Design review of a nanobody against an ATP synthase delta/epsilon subunit domain

The starting design is a 118-residue nanobody (VHH) modelled against two stretches of its target, an ATP synthase F1 complex delta/epsilon subunit N-terminal domain-containing protein from the Patescibacteria group. All structures here are computed, and every effect on binding is a prediction drawn from them, not a measurement.

Target sequence: MELQLTIRSREGVLFTDTVQSLTAKNSSGTFDILPEHENFITLVDESVAVTTSAGQRITIPISNALLKVSRNQVSIYLGIRK

Starting nanobody sequence: QVQLQESGGGLVQPGGSLRLSCAASGSKLGDHTVGWYRQVPGKERELVATIFLLDLTAFADSARGRFTISRGNAKNTVYLQMNNLKPEDTAVYYCWSRRIRSPGKETWGQGTQVTVSS

Modelled complex:
Amino acid sequence: MELQLTIRSREGVLFTDTVQSLTAKNSSGTFDILPEHENFITLVDESVAVTTSAGQRITIPISNALLKVSRNQVSIYLGIRK
Amino acid sequence: QVQLQESGGGLVQPGGSLRLSCAASGSKLGDHTVGWYRQVPGKERELVATIFLLDLTAFADSARGRFTISRGNAKNTVYLQMNNLKPEDTAVYYCWSRRIRSPGKETWGQGTQVTVSS
């Protein structure tokens, strides 16, 4: 079971892939998302770290983005404000 | 069809820096995801850094804080700036690209050797 990660901007999809897990940071601290995670929406900052299907960990620097989890779909929206 | 050529590899002492270049011919890279993998003989390739549209980037843990990736002004070149190099960074570095919405259709360069040794 894996997550579908999509990173979007106003210009469209910038990144889409299947990943094993995701780690991000919001105002409450660092958190992990695994498959079958409860739905929620939060603002994230600094970076998103993912474990790829091959097991390699990568970090994607971001700032002030919206993250939405629904079932096994994680969507990150860049450039929501100005 | 894009064709990729890496350059900028070489021998460097620990703590040193190198700037790798990936130059495209055949088409520009402005609508491509572009990145760098590296391979030590006998091991699998590992991702080092990737740059997406709007300069969104991704880095392997081994590269965080030491490497940066950027696009050139003409959108046909991508650079990997490698700082504070360590012996474990010794590898053949490959540039690759694909169109942002075409997974599985990657183009690879031939590789450039980076050797970090005293």
């Amino acid at each position: 079971m894996e997550l579908q990660l999509t990173i979007r901007s106003r210009e469209g999809v910038l990144f889409t892939d299947t990943v094993q897990s995701l780690t991000a940071k919001n105002s409450s601290g660092t958190f992990d998302i695994l498959p079958e995670h409860e739905n929620f929406i939060t603002l994230v900052d600094e970076s998103v770290a993912v474990t790829t299907s091959a097991g390699q960990r990568i970090t994607i620097p971001i700032s002030n983005a919206l993250l939405k989890v629904s079932r096994n779909q994680v969507s990150i929206y860049l450039g929501i404000r100005k | 069809q894009v064709q990729l050529q890496e350059s900028g590899g070489g021998l460097v002492q620990p703590g040193g820096s190198l700037r790798l270049s990936c130059a495209a011919s055949g088409s520009k890279l402005g609508d491509h995801t572009v990145g760098w993998y590296r391979q030590v003989p006998g091991k699998e390739r590992e991702l080092v850094a990737t740059i997406f549209l709007l300069d969104l980037t991704a880095f392997a843990d081994s590269a965080r804080g030491r490497f940066t990736i950027s696009r050139g002004n003409a959108k046909n070149t991508v650079y990997l700036q490698m700082n504070n190099l360590k012996p474990e960074d010794t590898a053949v570095y490959y540039c690759w690209s694909r169109r942002i919405r075409s997974p599985g259709k990657e183009t690879w360069g031939q590789g450039t050797q980076v050797t970090v040794s005293s």

Residues are numbered sequentially along each chain, not by an antibody scheme. CDR2 supplies most of the starting interface. Its Phe52, Leu53, Leu54 and Leu56 cover the target's Ile7, Glu11, Leu14, Phe15 and Ile60, while its Phe59 forms a backbone hydrogen bond with target Thr59. In CDR3, Ile100 touches target Leu14. The framework's Leu47, Asp61 and Arg64 lie along the target strand from Gln56 to Thr59.

The first variant is Leu54Thr, in CDR2, where the leucine rests against target Glu11 and Leu14. Predicted affinity falls, and the starting design remains the running best. The variant has no reliable placement on the target. Lost nonpolar contact or threonine's branching near the backbone could be responsible, but there are no dependable contacts to decide between them.

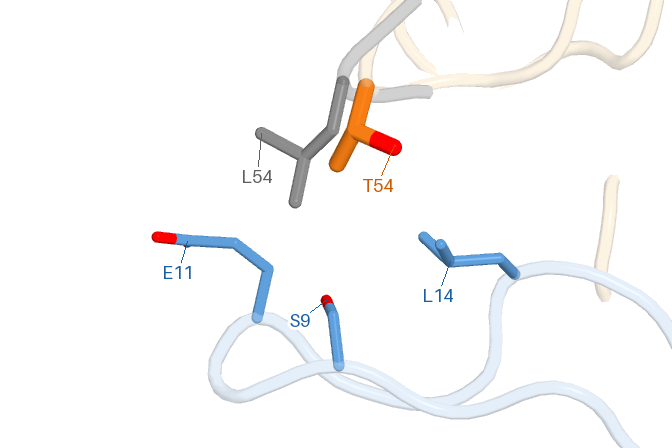
Leu54Thr beside target Ser9, Glu11 and Leu14, with the old side chain gray, the new one orange and target residues blue. The close-ups each come from a single predicted structure, whose polar contacts are dashed; the description keeps to bonds found in a majority of the models.

Next come Ala58Ser in CDR2 and Arg101Thr in CDR3. The alanine grazes target Ile58, Thr59 and Ile60, and the arginine only brushes target Val13. The pair is predicted to weaken binding and is dropped. Again the binding mode is uncertain. A hydroxyl may sit poorly beside the target's isoleucines, though losing the arginine could matter as well.

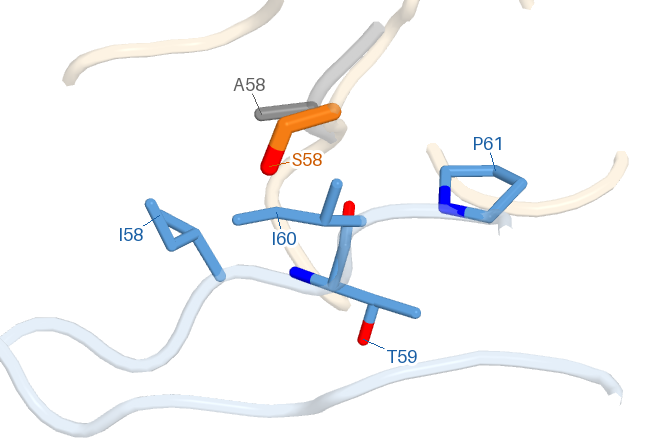
Ala58Ser near target Ile58, Thr59, Ile60 and Pro61, with the variant laid onto the earlier design's pose.

Thr57Pro in CDR2 is combined with Gly104Arg in CDR3. The threonine makes only glancing contact with target Thr59, Ile60 and Pro61, and the glycine has no lasting contact. Predicted affinity rises, and both edits enter the running best. The new proline lies against target Pro61, and the binder's Ala58 gains contact with target Ile58. Arg104 finds no steady partner, so a better-seated CDR2 is the likelier explanation, although the edits are not separated.

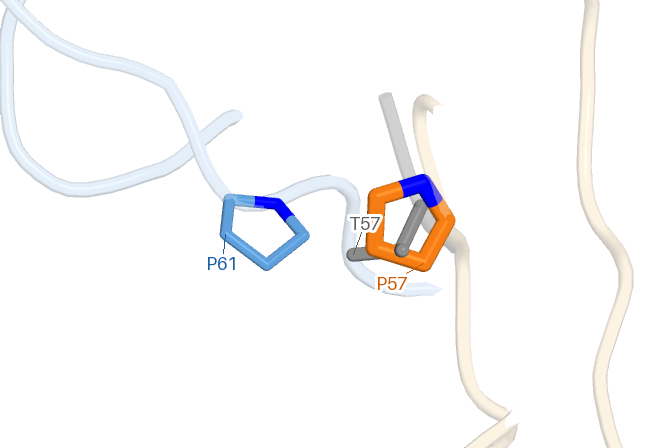
Thr57Pro next to target Pro61.

Pro57Val then replaces the proline that meets target Pro61. This is expected to reduce affinity, so proline stays. Valine still touches target Pro61, but the binder's Leu53 loses its packing against target Leu14, and its Ala58 comes away from target Ile58. Proline restricts the backbone, and these losses suggest that it helps position the surrounding loop.

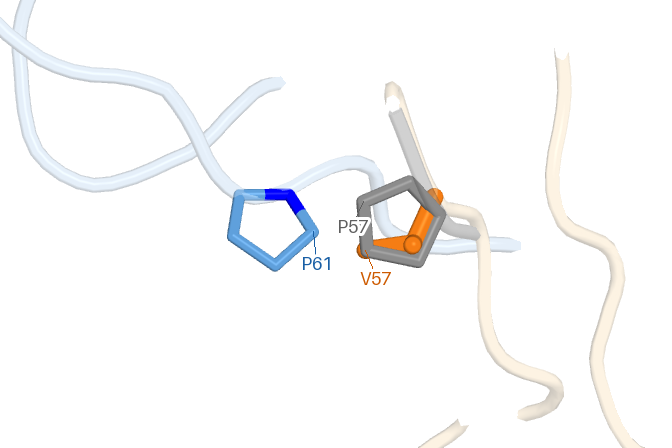
Pro57Val next to target Pro61.

Ala58His and Phe59Tyr alter adjacent CDR2 residues. The alanine sits against target Ile58 and Ile60, and the phenylalanine's backbone bonds to target Thr59. Predicted affinity decreases sharply, and neither edit is kept. The complex cannot be modelled with confidence. A histidine ring may crowd a space that fits a methyl group, but a contribution from the tyrosine cannot be excluded.

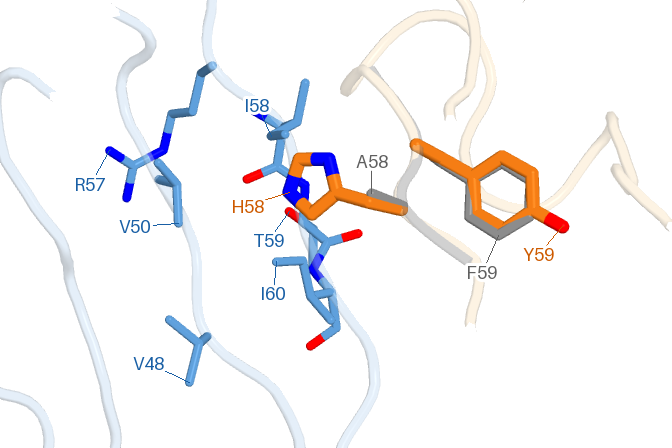
Ala58His and Phe59Tyr near target Val48, Val50 and Arg57 through Ile60, with the variant laid onto the earlier design's pose.

Phe52Met changes the CDR2 ring that contacts target Phe15 and Ile60. The edit is predicted to strengthen binding and joins the running best. Methionine keeps both partners, while the binder's Ala58 loses contact with target Ile58. The contacts alone do not explain the gain. A flexible nonpolar chain may simply fit this hydrophobic patch with less strain than a rigid ring.

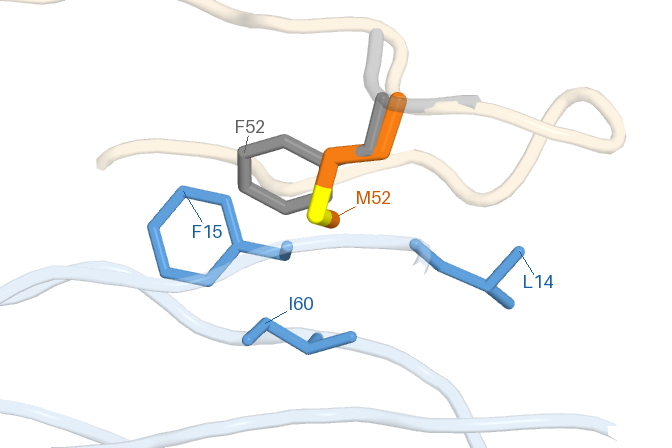
Phe52Met among target Leu14, Phe15 and Ile60.

The following variant pairs Leu53Ile with Pro57Thr, at CDR2 positions that touch target Leu14 and Pro61, respectively. Predicted affinity falls steeply, and the running best is unchanged. Isoleucine still reaches target Leu14, but threonine only skims the target strand, and the binder's Met52 loses target Ile60. This fits a structural role for the proline, though isoleucine's different branching may add to the loss.

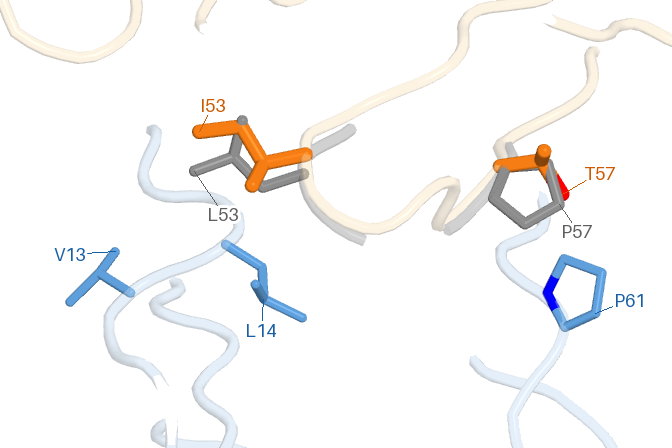
Pro57Thr and Leu53Ile with target Val13, Leu14 and Pro61.

Phe59Leu in CDR2 comes with Ile100Leu in CDR3. The phenylalanine is backbone-bonded to target Thr59, and the isoleucine lies across target Leu14 and Phe15. Predicted affinity is about the same, and the pair is not adopted. The backbone bond survives, and Leu100 shifts to target Val13 and Phe15, while the binder's Leu56 loses a contact with target Leu78. The edits appear to exchange one workable nonpolar arrangement for another.

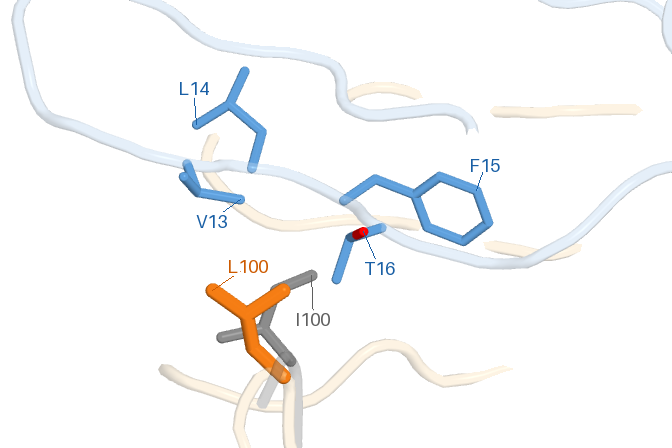
Ile100Leu beside target Val13, Leu14, Phe15 and Thr16.

Leu56Met and Ile100Ala are tried together. The CDR2 leucine touches target Ile7, Ile60 and Leu78, and the CDR3 isoleucine covers target Leu14 and Phe15. The variant is expected to reduce affinity and is set aside. Methionine retains the leucine's partners, but alanine hardly reaches the target, and the binder's Leu54 loses contact with target Glu11. The shortened side chain at 100 is the more evident suspect, without being tested alone.

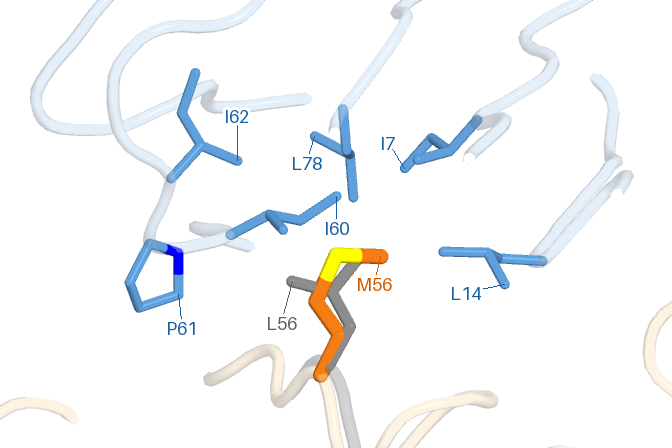
Leu56Met among target Ile7, Leu14, Ile60, Pro61, Ile62 and Leu78.

In CDR1, Thr33Val replaces a residue at the fringe of target Leu14 and Phe15. Predicted affinity increases, making this the running best. Valine now nestles against target Phe15. In CDR3, Arg98 gains a hydrogen bond to the backbone of target Thr16 and Ile100 gains target Val13, while framework Asp61 leaves target Arg57. Swapping a hydroxyl for a methyl preserves the shape and probably suits the aromatic neighbour better, helping CDR3 settle alongside.

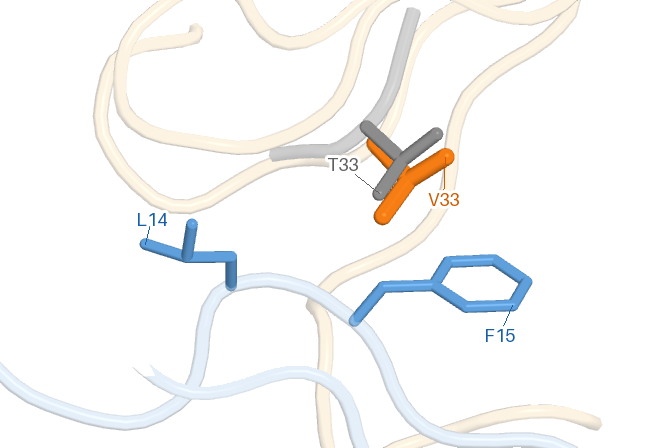
Thr33Val beside target Leu14 and Phe15.

Ile100Val and Glu106Lys both lie in CDR3. The isoleucine now rests mainly on target Val13, and the glutamate has no persistent target contact. Together they are expected to enhance affinity, and both are carried forward. Val100 spans target Val13, Leu14 and Phe15, and the binder's Met52 gains target Ile7. The smaller branched side chain may allow a closer fit. Lys106 makes no steady contact, but an indirect effect of the charge reversal remains possible.

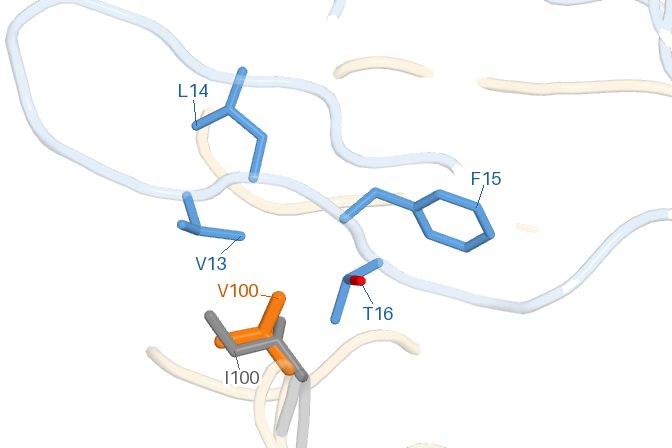
Ile100Val along target Val13, Leu14, Phe15 and Thr16.

Leu53Tyr alters a CDR2 residue that now engages target Leu14 through both packing and a backbone hydrogen bond. Predicted affinity decreases, so leucine is retained. Tyrosine preserves both interactions, and the binder's Leu56 even gains contact with target Leu14. The contacts therefore leave the loss unexplained, though the larger, more polar ring may fit less well.

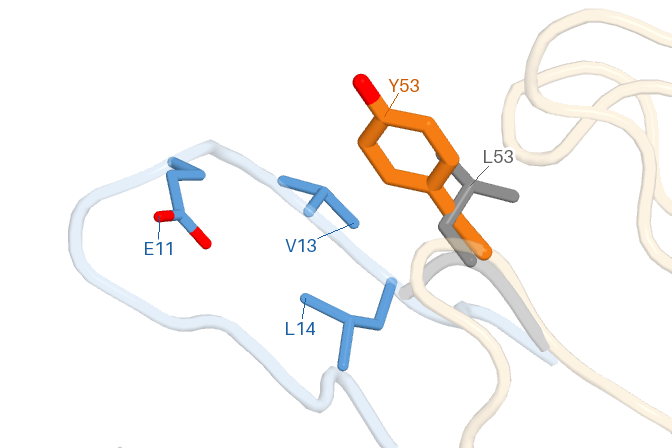
Leu53Tyr near target Glu11, Val13 and Leu14.

Phe59Leu returns on its own, at the CDR2 position whose backbone pairs with target Thr59. Predicted affinity holds roughly steady, and the running best keeps phenylalanine. The hydrogen bond persists, and the binder's Ala58 trades target Ile60 for target Ile58. The position seems to contribute chiefly through its main chain, which would explain why the ring is dispensable.

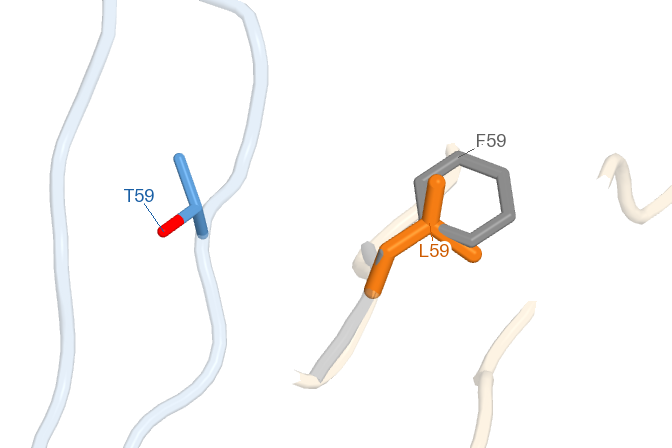
Phe59Leu opposite target Thr59.

Leu53Glu places a carboxylate where the CDR2 leucine meets target Leu14 by side chain and backbone. It is predicted to weaken binding and is not kept. Glutamate makes only marginal contact with target Val13 and Leu14, the backbone bond disappears, and the binder's Leu54 loses target Glu11. Charge probably suits this nonpolar spot poorly. With the isoleucine and tyrosine variants, this suggests that shape matters here as well as hydrophobicity.

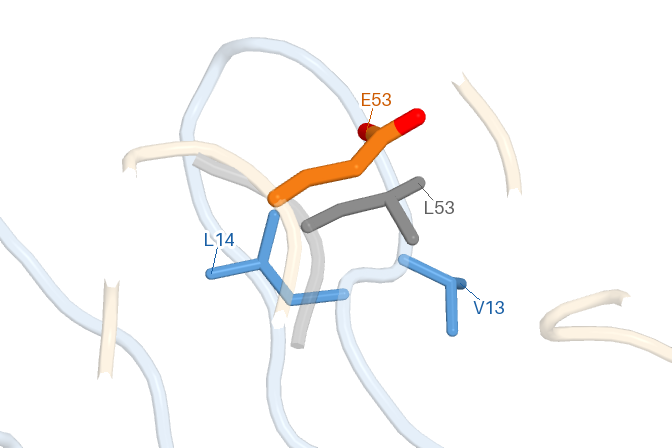
Leu53Glu near target Val13 and Leu14.

Val33Ile in CDR1 accompanies Leu54Ser in CDR2. The valine contacts target Phe15, and the leucine target Glu11 and Leu14. Predicted affinity changes little, and the running best stands. Isoleucine keeps target Phe15, while serine hydrogen-bonds to target Glu11 and still touches Leu14. The binder's Met52 loses target Ile7. The new bond may offset reduced nonpolar contact, so polarity alone is unlikely to explain the earlier threonine result, although the background and partner edit differ.

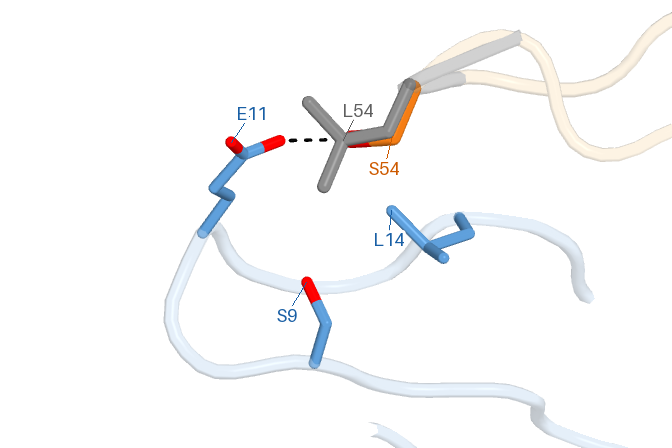
Leu54Ser beside target Ser9, Glu11 and Leu14.

Arg98Asp reverses the charge of a CDR3 residue that forms a salt bridge with target Asp17 and a hydrogen bond to the backbone of target Thr16. Predicted affinity falls a long way, and arginine stays. Aspartate holds no steady contact, and the binder's Val100 loses target Phe15, although its Asp61 regains target Arg57. The short acidic side chain cannot donate the hydrogen bond and is probably repelled by target Asp17.

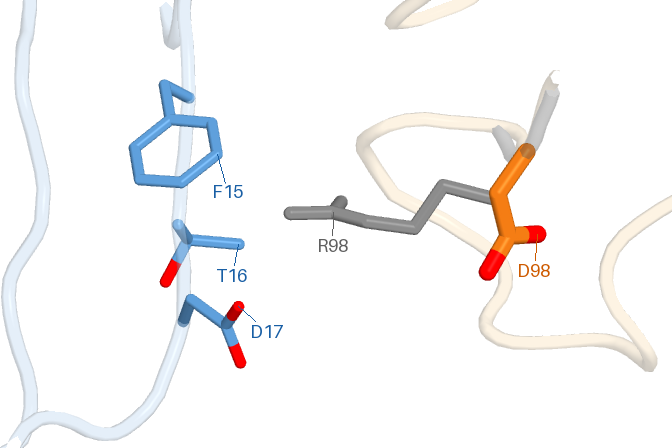
Arg98Asp near target Phe15, Thr16 and Asp17.

Leu56Glu changes the CDR2 leucine lodged against target Ile7 and Ile60. This is expected to reduce affinity greatly, and the edit is discarded. The nanobody adopts a different pose, with glutamate just grazing target Glu11 and Gly12. The likely cause is the cost of burying a charge against isoleucines, where both leucine and methionine can make nonpolar contact.

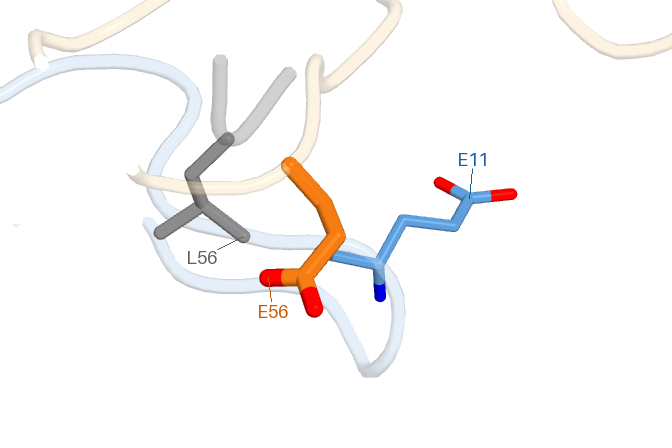
Leu56Glu and target Glu11, with the old binder laid onto the new pose.

Met52Glu replaces the CDR2 methionine that touches target Ile7, Phe15 and Ile60. Predicted affinity decreases severely, and methionine is kept. No trustworthy binding mode emerges. Glutamate is similar in length, but these hydrophobic neighbours, which accommodate phenylalanine and methionine, presumably offer nothing to compensate for stripping water from a carboxylate.

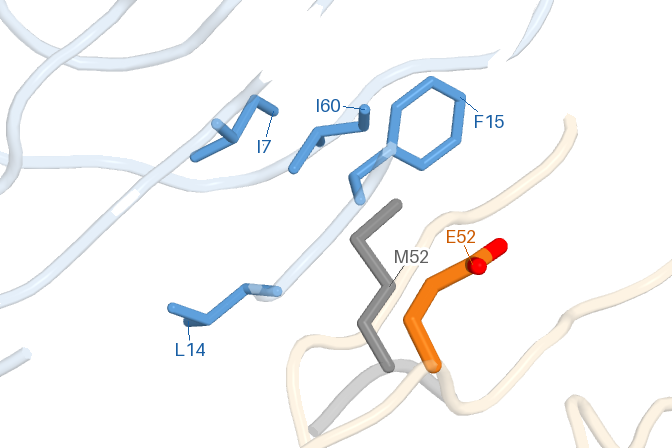
Met52Glu among target Ile7, Leu14, Phe15 and Ile60.

The overall best design carries Thr33Val, Phe52Met, Thr57Pro, Ile100Val, Gly104Arg and Glu106Lys. Its predicted affinity is far higher than that of the start, and its interface is modelled with confidence.

Final nanobody sequence: QVQLQESGGGLVQPGGSLRLSCAASGSKLGDHVVGWYRQVPGKERELVATIMLLDLPAFADSARGRFTISRGNAKNTVYLQMNNLKPEDTAVYYCWSRRVRSPRKKTWGQGTQVTVSS

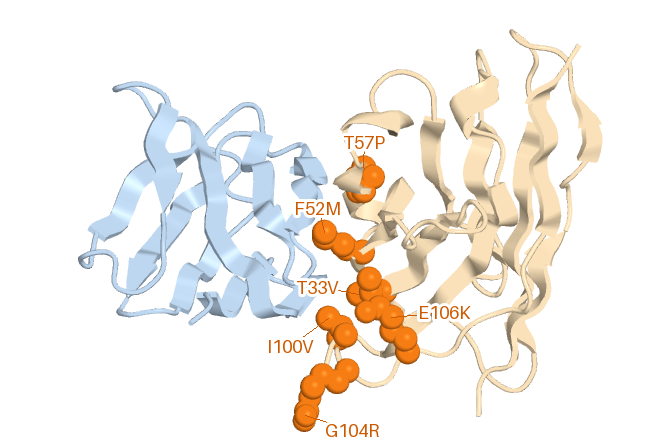
The whole final complex, with the target pale blue, the binder pale orange and side chains that differ from the start as orange spheres.

The predictions favor a binder that covers the target's hydrophobic patch of Ile7, Val13, Leu14, Phe15 and Ile60 with well-fitted nonpolar side chains. On this nanobody, that means methionine at 52, leucine at 53 and 56, and compact branched residues such as valine at 33 and 100. They also favor proline at 57 against target Pro61, a small alanine at 58, and arginine at 98 to engage target Thr16 and Asp17. Backbone hydrogen bonds from binder positions 53 and 59 to target Leu14 and Thr59 are worth preserving, as are the framework contacts of Leu47 and Arg64.

There is some latitude at binder position 59, which accepts leucine, and perhaps at 54, where serine is tolerated alongside Val33Ile although threonine alone lowers predicted affinity. Arg104 and Lys106 have no demonstrated role of their own. The predictions argue most strongly against acidic residues at 52, 56 and 98, and also against glutamate or tyrosine at 53 and replacing the proline at 57. With less certainty, because the edits came in pairs, they disfavor enlarging position 58 or cutting position 100 back to alanine.